# Nanobody substitutions against a Lar family protein

The surface this nanobody covers is mostly one side of a helix, where acidic side chains lie among hydrophobic ones, bordered by residues from nearby strands. It belongs to a Lar family restriction alleviation protein from Actinomycetota.

Target sequence: MGIGSATPSAFDAECELCEAAKTTEWFFEDDVCWVAECEACGTPMVVWKRHDPNPPEEIRAVLLDRLDEAVTAYYRYEHRVDENMRSIPTHYHAHARPRGAFYGHGQRRA

Starting nanobody: QLQLVESGGGLVQAGGSLRLSCTASGSNYYMGWFRQGPGKEREFVASINVSGSLTYYVDSVKGRFTISRDNAKNTLYLQMNSLKSEDTAVYYCAARELLGPMLFNHWGKGTRVTVSS

Predicted complex (target, then binder):
Amino acid sequence: MGIGSATPSAFDAECELCEAAKTTEWFFEDDVCWVAECEACGTPMVVWKRHDPNPPEEIRAVLLDRLDEAVTAYYRYEHRVDENMRSIPTHYHAHARPRGAFYGHGQRRA
Amino acid sequence: QLQLVESGGGLVQAGGSLRLSCTASGSNYYMGWFRQGPGKEREFVASINVSGSLTYYVDSVKGRFTISRDNAKNTLYLQMNSLKSEDTAVYYCAARELLGPMLFNHWGKGTRVTVSS
């Protein structure tokens, strides 16, 4: 893995988003990103497959499109995009949260 | 099979406006507009996500064209203002499924736009 290489690592073994353990439902995965439910928030989140807080604009657009697709397919609420990375500021991820709220528990489609 | 039917094309003077519509036979698609001018390859014009909250445009149309959608009617729109002769093309409505390949795989037959000088 990339920890300790001469080039800054796109992977950090201590980062749980790099570890990507499938502890919740994953709605989508490809070589760029994964999209899964954030158990703590009850909302979908998109995670870039690179330990880097700043995706190029073209990549960011793809990530946010995938997030919108997931929230539209699997959740009942009108959403807003939340790119504030709060507890993991070193690895880009974003949530699709209910408008006017932070948590989405109980708002999955059947 | 998803059906996409464009309308609203026609002849318009340079500097004029035109609104294209595309009616889809189904919902929950990522949608966009492409165009093919005389002797040119088909090119991307604009796209919009399912909710309508994210839009993207080719640089040559930014500030002049607006993509939008009305999901209650399964209808996609392209408002074209300040039209130029280089906007002359057949305009195609396009769609793709969510959470799959990023390539557009559903296409309308197109509607012709001619901008006269």
């Amino acid at each position: 893995m990339g920890i300790g290489s001469a080039t800054p690592s796109a992977f950090d073994a201590e980062c749980e988003l790099c570890e990507a353990a499938k502890t919740t439902e994953w709605f989508f995965e490809d070589d760029v990103c994964w999209v899964a439910e954030c158990e703590a928030c009850g909302t979908p989140m998109v995670v870039w497959k690179r330990h880097d807080p700043n995706p190029p604009e073209e990549i960011r657009a793809v990530l946010l499109d995938r997030l919108d697709e997931a929230v539209t397919a699997y959740y009942r609420y009108e959403h807003r995009v939340d790119e504030n990375m709060r507890s993991i500021p070193t690895h880009y991820h974003a949530h699709a949260r209910p408008r006017g709220a932070f948590y989405g528990h109980g708002q999955r489609r059947a | 099979q998803l059906q996409l039917v464009e309308s609203g094309g026609g002849l318009v003077q340079a500097g004029g406006s035109l609104r294209l519509s595309c009616t889809a036979s189904g919902s929950n698609y990522y949608m966009g507009w492409f165009r093919q001018g005389p002797g040119k390859e088909r090119e991307f014009v604009a796209s919009i996500n399912v909710s309508g909250s994210l839009t993207y445009y080719v640089d040559s149309v930014k500030g002049r064209f607006t993509i939008s959608r009305d999901n209650a009617k399964n209808t996609l729109y392209l408002q074209m203002n300040s039209l130029k002769s280089e906007d002359t093309a057949v305009y195609y409505c396009a769609a793709r499924e969510l959470l799959g390949p990023m390539l557009f795989n559903h296409w309308g037959k197109g509607t012709r736009v001619t901008v006269s000088s």

Residues are numbered sequentially along each chain, not by an antibody scheme. All structures and binding outcomes here are computed, not measured.

At the start, the binder's Tyr30 in CDR1 and Tyr56 beside CDR2 hydrogen-bond to target Asp65. In CDR2, Asn49, Ser51 and the backbone of Val50 bond to target Asp68. CDR3 lies across target Arg66 and Glu69 and the hydrophobic residues next to them. Each design is compared with the working design, the best so far, beginning with this one.

## Design 1: Tyr56→Phe and Leu99→Ile

Binder Tyr56 rests against target Ala61 and Asp65. Binder Leu99 contacts target Phe28, Glu69, Ala70 and Tyr74, and its backbone hydrogen-bonds to Glu69. With phenylalanine and isoleucine in their places, the design ranks worse.

No reliable binding pose emerges. Losing the tyrosine hydroxyl or moving the leucine's branch point could each be responsible.

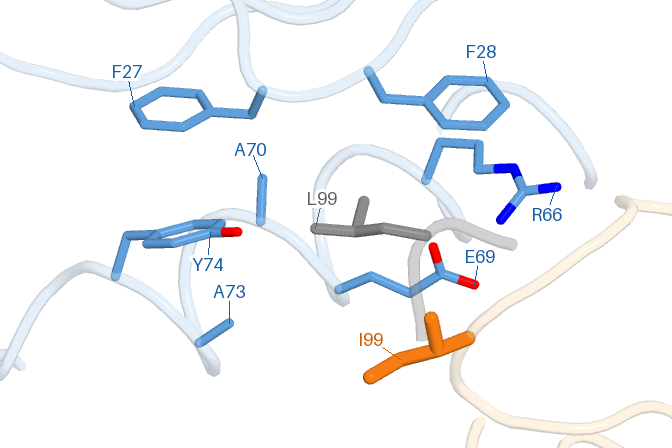
Leu99→Ile, with the old side chain in gray, the new in orange, and target residues including Phe28, Glu69 and Tyr74 in blue. Throughout, dashed lines are the polar contacts of just the one model drawn; a bond that most other predictions lack is treated as absent in the text.

## Design 2: Asn49→Arg and Leu99→Lys

Positive charges replace binder Asn49, which bonds to target Asp68, and Leu99, which lies against target Phe28 and Ala70. The pair ranks worse.

The nanobody cannot be placed with confidence. Although the helix is acidic, lysine may be a poor match for the largely nonpolar patch around position 99.

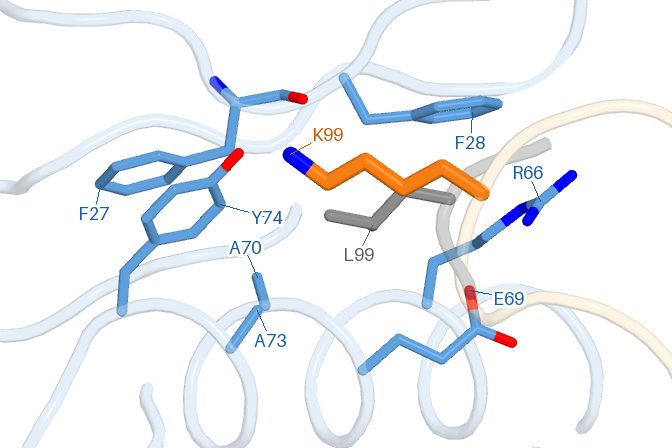
Leu99→Lys laid onto the working design's pose, near target Phe28, Glu69 and Ala70.

## Design 3: Gly100→Arg

Binder Gly100, whose backbone hydrogen-bonds to target Arg66, becomes arginine. This design ranks worse.

Its pose is uncertain. A long, positive side chain might crowd the loop or repel Arg66.

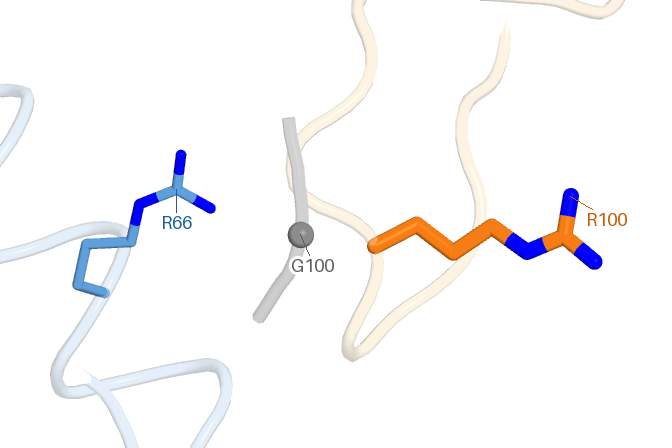
Gly100→Arg beside target Arg66.

## Design 4: Leu99→Ile and Gly100→Asp

Isoleucine and aspartate replace the neighboring binder residues whose backbones bond to target Glu69 and Arg66. The result ranks worse.

Aspartate could in principle pair with Arg66, but there is no dependable pose to show it. Either substitution may disturb the shape of CDR3.

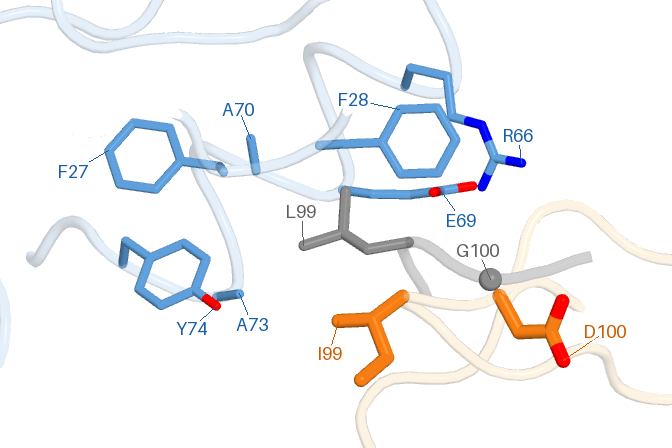
Leu99→Ile and Gly100→Asp laid onto the working design's pose, near target Phe28, Arg66 and Glu69.

## Design 5: Asn49→Ser

Binder Asn49 touches target Asp68 and hydrogen-bonds to it. Shortening it to serine gives a design that ranks far better.

Ser49 keeps those interactions, while binder Val50 now packs against Asp68 and binder Ser53 gains a hydrogen bond to it. The smaller residue probably lets CDR2 settle more closely around the carboxylate. Ser49 enters the working design.

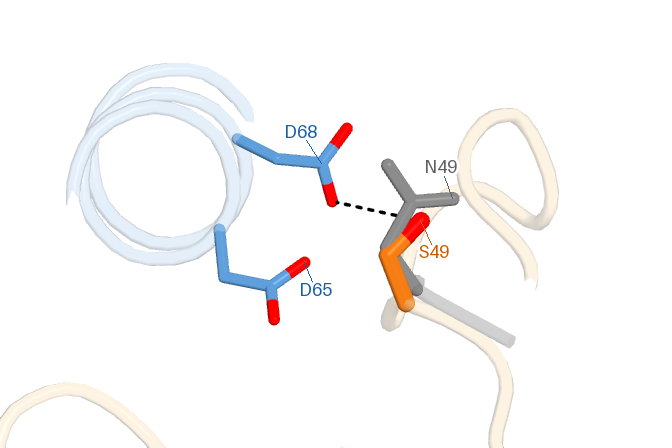
Asn49→Ser with target Asp65 and Asp68.

## Design 6: Ser51→Leu and Leu99→Tyr

Binder Ser51, bonded to target Asp68 through backbone and side chain, becomes leucine, while Leu99 on the hydrophobic patch becomes tyrosine. Together they rank far worse.

The prediction settles on no trustworthy pose. Leucine lacks serine's hydroxyl and tyrosine may be too large for the patch, but their effects cannot be separated.

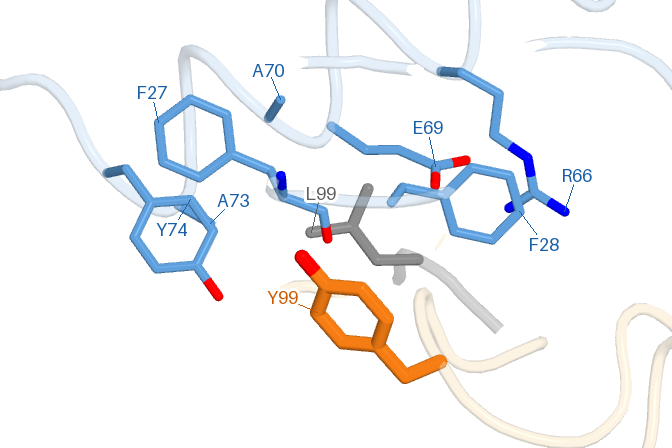
Leu99→Tyr laid onto the working design's pose, near target Phe28, Ala70 and Tyr74.

## Design 7: Tyr56→Asp

In the working design, binder Tyr56 lies against target Ala61 and Asp65, hydrogen-bonding to Asp65 and the Ala61 backbone. Aspartate here ranks worse.

Asp56 makes no consistent contact with the target. It is probably too short to stand in for the ring, and its charge is ill suited to Asp65.

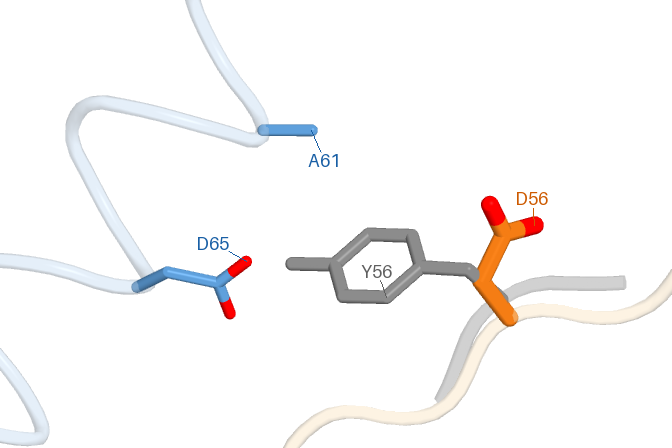
Tyr56→Asp with target Ala61 and Asp65.

## Design 8: Leu98→Ile

Binder Leu98, which leans on target Glu69, changes to its isomer isoleucine. The design ranks better, and Ile98 is carried forward.

Ile98 touches the same residue, and binder Val50 loses its packing against target Asp68, so the contacts do not explain the gain. Branching nearer the backbone might steady CDR3.

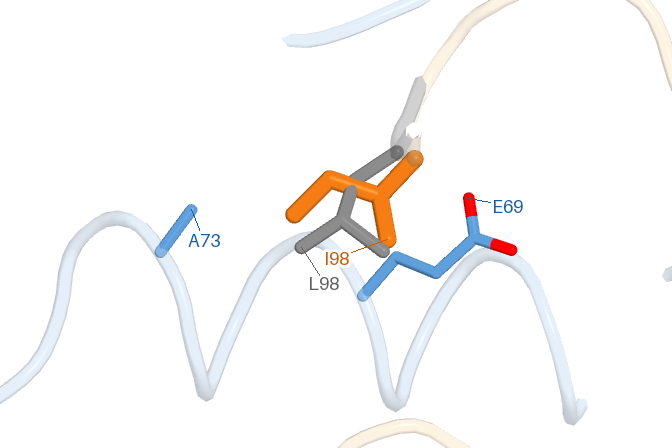
Leu98→Ile with target Glu69 and Ala73.

## Design 9: Ser51→Lys

Lysine replaces binder Ser51, a hydrogen-bond partner of target Asp68. The substitution ranks worse.

Lys51 lies against target Thr72 and forms no salt bridge. Binder Leu54 gains contact with Asp68, but positions 49, 50 and 51 all lose their hydrogen bonds to it. The long side chain seems to disrupt the whole arrangement: placing an opposite charge nearby does not guarantee a pairing.

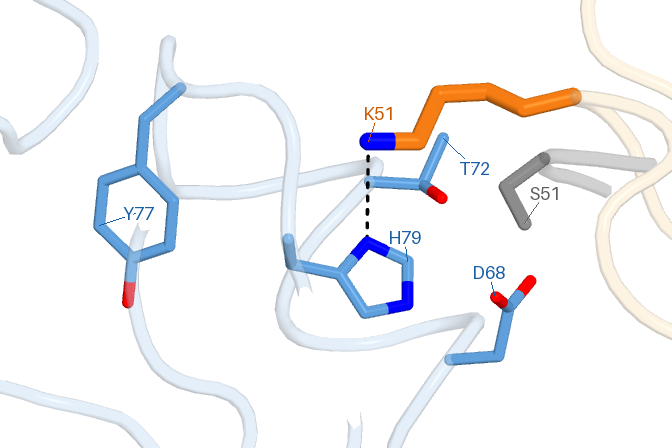
Lys51 in place of Ser51, with target Asp68, Thr72, Tyr77 and His79.

## Design 10: Ile98→Arg

Binder Ile98 sits against target Glu69. With arginine there, the design ranks far worse.

No convincing pose is found. Binder Arg96 already forms a salt bridge with Glu69 in the working design, so another arginine may crowd the site while giving up compact nonpolar packing.

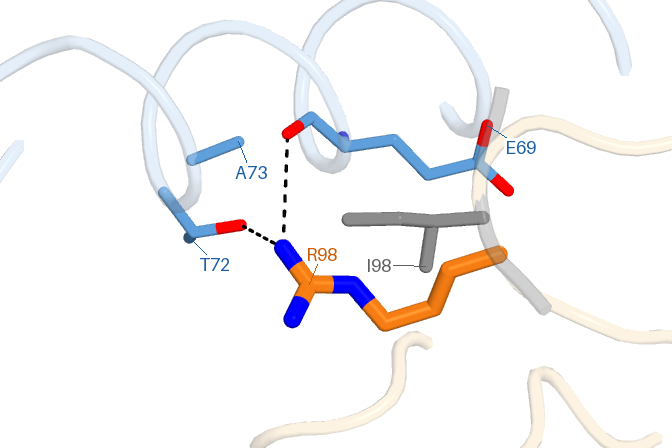
Ile98→Arg with target Glu69, Thr72 and Ala73.

## Design 11: Ser53→Leu and Met102→Leu

Binder Ser53 hydrogen-bonds to target Asp68, and binder Met102 covers target Val62 and Arg66. Changing both to leucine ranks better.

Leu53 trades the hydrogen bond for packing against target His79, Leu102 keeps methionine's partners, and binder Leu99 loses contact with target Tyr74. The gain could come from the new packing, from a less flexible side chain at 102, or from both. Both leucines join the working design.

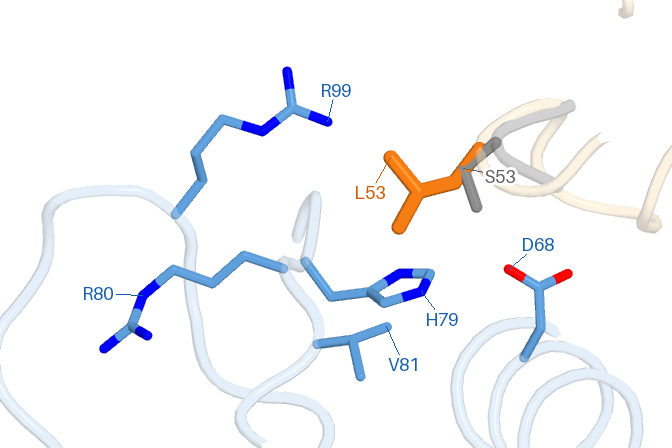
Ser53→Leu with target residues including Asp68, His79 and Val81.

## Design 12: Leu54→Val

Binder Leu54, in contact with target Leu64, is trimmed to valine. This version ranks worse.

Val54 still reaches Leu64, and binder Leu99 regains target Tyr74, so the contacts offer no clear cause. Valine may simply fill the space less well.

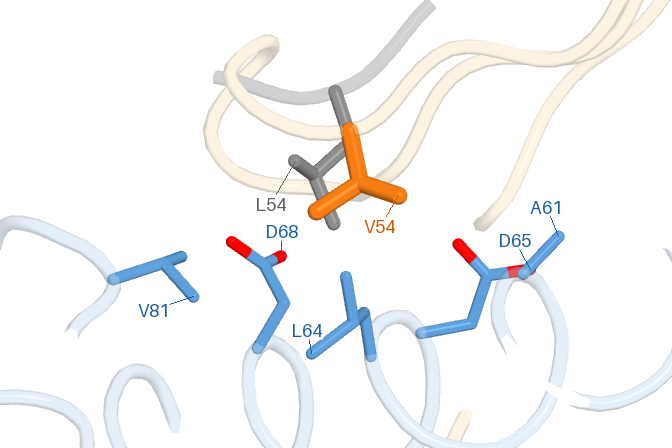
Leu54→Val with target residues including Leu64, Asp68 and Val81.

## Design 13: Leu99→Trp and Leu102→Ile

Tryptophan replaces binder Leu99, which meets target Phe28, Glu69 and Ala70, and isoleucine replaces binder Leu102, which meets target Val62 and Arg66. The combination ranks far worse.

Trp99 keeps leucine's contacts and adds Arg66, whereas Ile102 leaves Val62 and only grazes Arg66. Lost packing at 102 is a plausible cause, though the bulky indole may contribute.

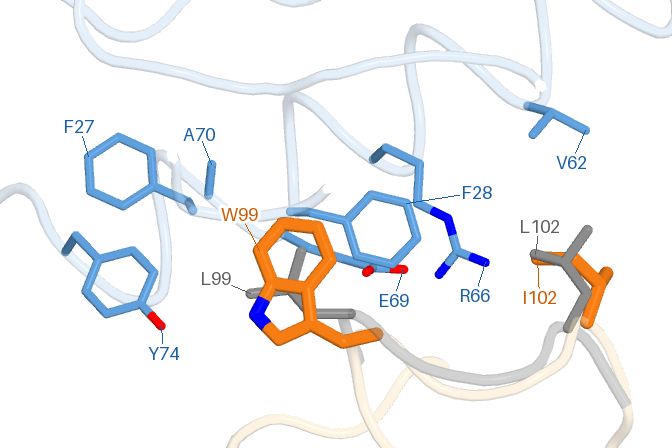
Leu99→Trp and Leu102→Ile with target residues including Phe28, Val62 and Arg66.

## Design 14: Asn28→Leu and Val50→Thr

Binder Asn28 only brushes target Thr72, while binder Val50 packs against it and bonds to target Asp68 through its backbone. With leucine and threonine at these positions, the design ranks worse.

Those contacts persist, and binder Leu99 again touches target Tyr74, leaving the result unexplained. One possibility is that partly burying threonine's hydroxyl carries a cost.

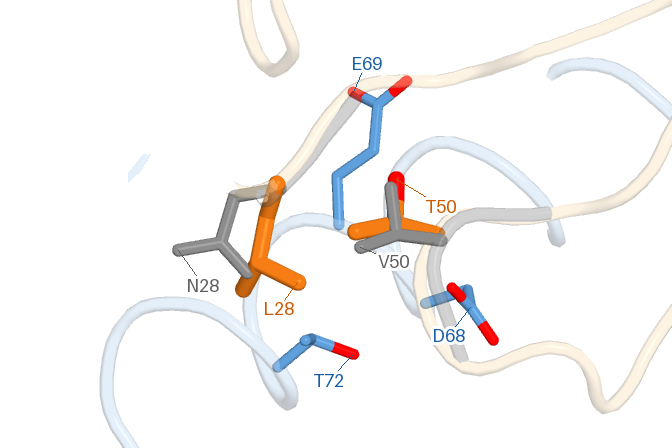
Val50→Thr and Asn28→Leu with target Asp68, Glu69 and Thr72.

## Design 15: Gly100→Phe

Phenylalanine takes the place of binder Gly100, the backbone partner of target Arg66. It ranks far worse.

The backbone bond survives, but binder Leu99 loses contact with target Ala70. Taken with the arginine variant, this suggests that the loop has little room for a large side chain here, or needs glycine's conformational freedom.

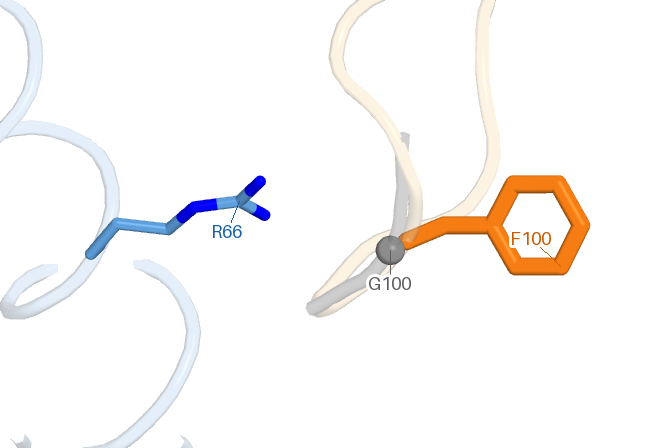
Gly100→Phe beside target Arg66.

## Design 16: Ser51→Thr and Arg96→Tyr

Binder Ser51, bonded to target Asp68, becomes threonine. Binder Arg96, which pairs with target Glu69 but also lies near the positive target Arg66, becomes tyrosine. The design ranks far worse.

Its placement on the target is unresolved. Losing the salt bridge may outweigh any relief from repulsion, or threonine's extra methyl may crowd CDR2.

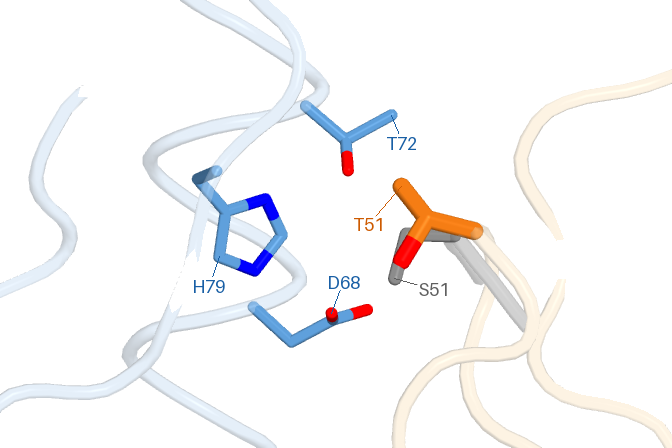
Ser51→Thr laid onto the working design's pose, near target Asp68, Thr72 and His79.

## What the target favors

Design 11 is the best overall, carrying Asn49→Ser, Ser53→Leu, Leu98→Ile and Met102→Leu. It ranks far better than the start, and its interface is predicted with confidence.

Final nanobody: QLQLVESGGGLVQAGGSLRLSCTASGSNYYMGWFRQGPGKEREFVASISVSGLLTYYVDSVKGRFTISRDNAKNTLYLQMNSLKSEDTAVYYCAAREILGPLLFNHWGKGTRVTVSS

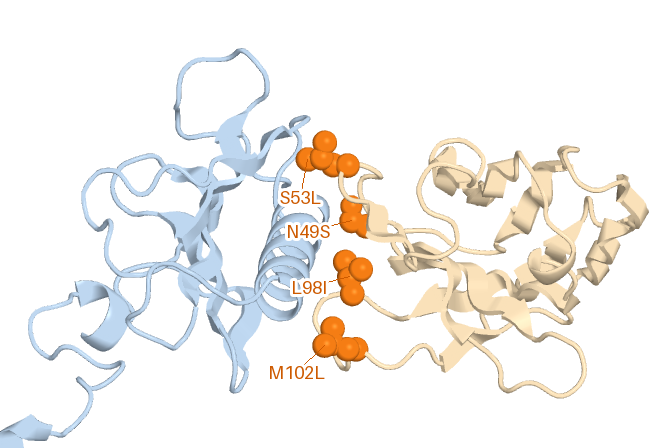
The final complex, with the target in pale blue, the binder in pale orange, and side chains that differ from the start as orange spheres.

The predictions favor neutral hydrogen-bond donors at the target's aspartates. Small serines at binder positions 49 and 51 join the Val50 backbone around target Asp68, while binder Tyr30 and Tyr56 reach target Asp65. Binder Arg96 supplies the salt bridge to target Glu69, though its contribution is never tested alone.

Around these polar contacts, the predictions favor aliphatic binder side chains: Leu54 against target Leu64, Ile98 against Glu69, and Leu99 against Phe28 and Ala70. Binder Leu53 and Leu102 extend this packing to target His79 and Val62. The evidence for positions 53, 99 and 102 comes only from paired substitutions.

For predicted binding, it is best to keep glycine at binder position 100 and to avoid enlarging Ser51 or shortening Leu54 or Tyr56. Adding lysine or arginine simply because the helix is acidic is also disfavored, since every design that introduces one ranks worse.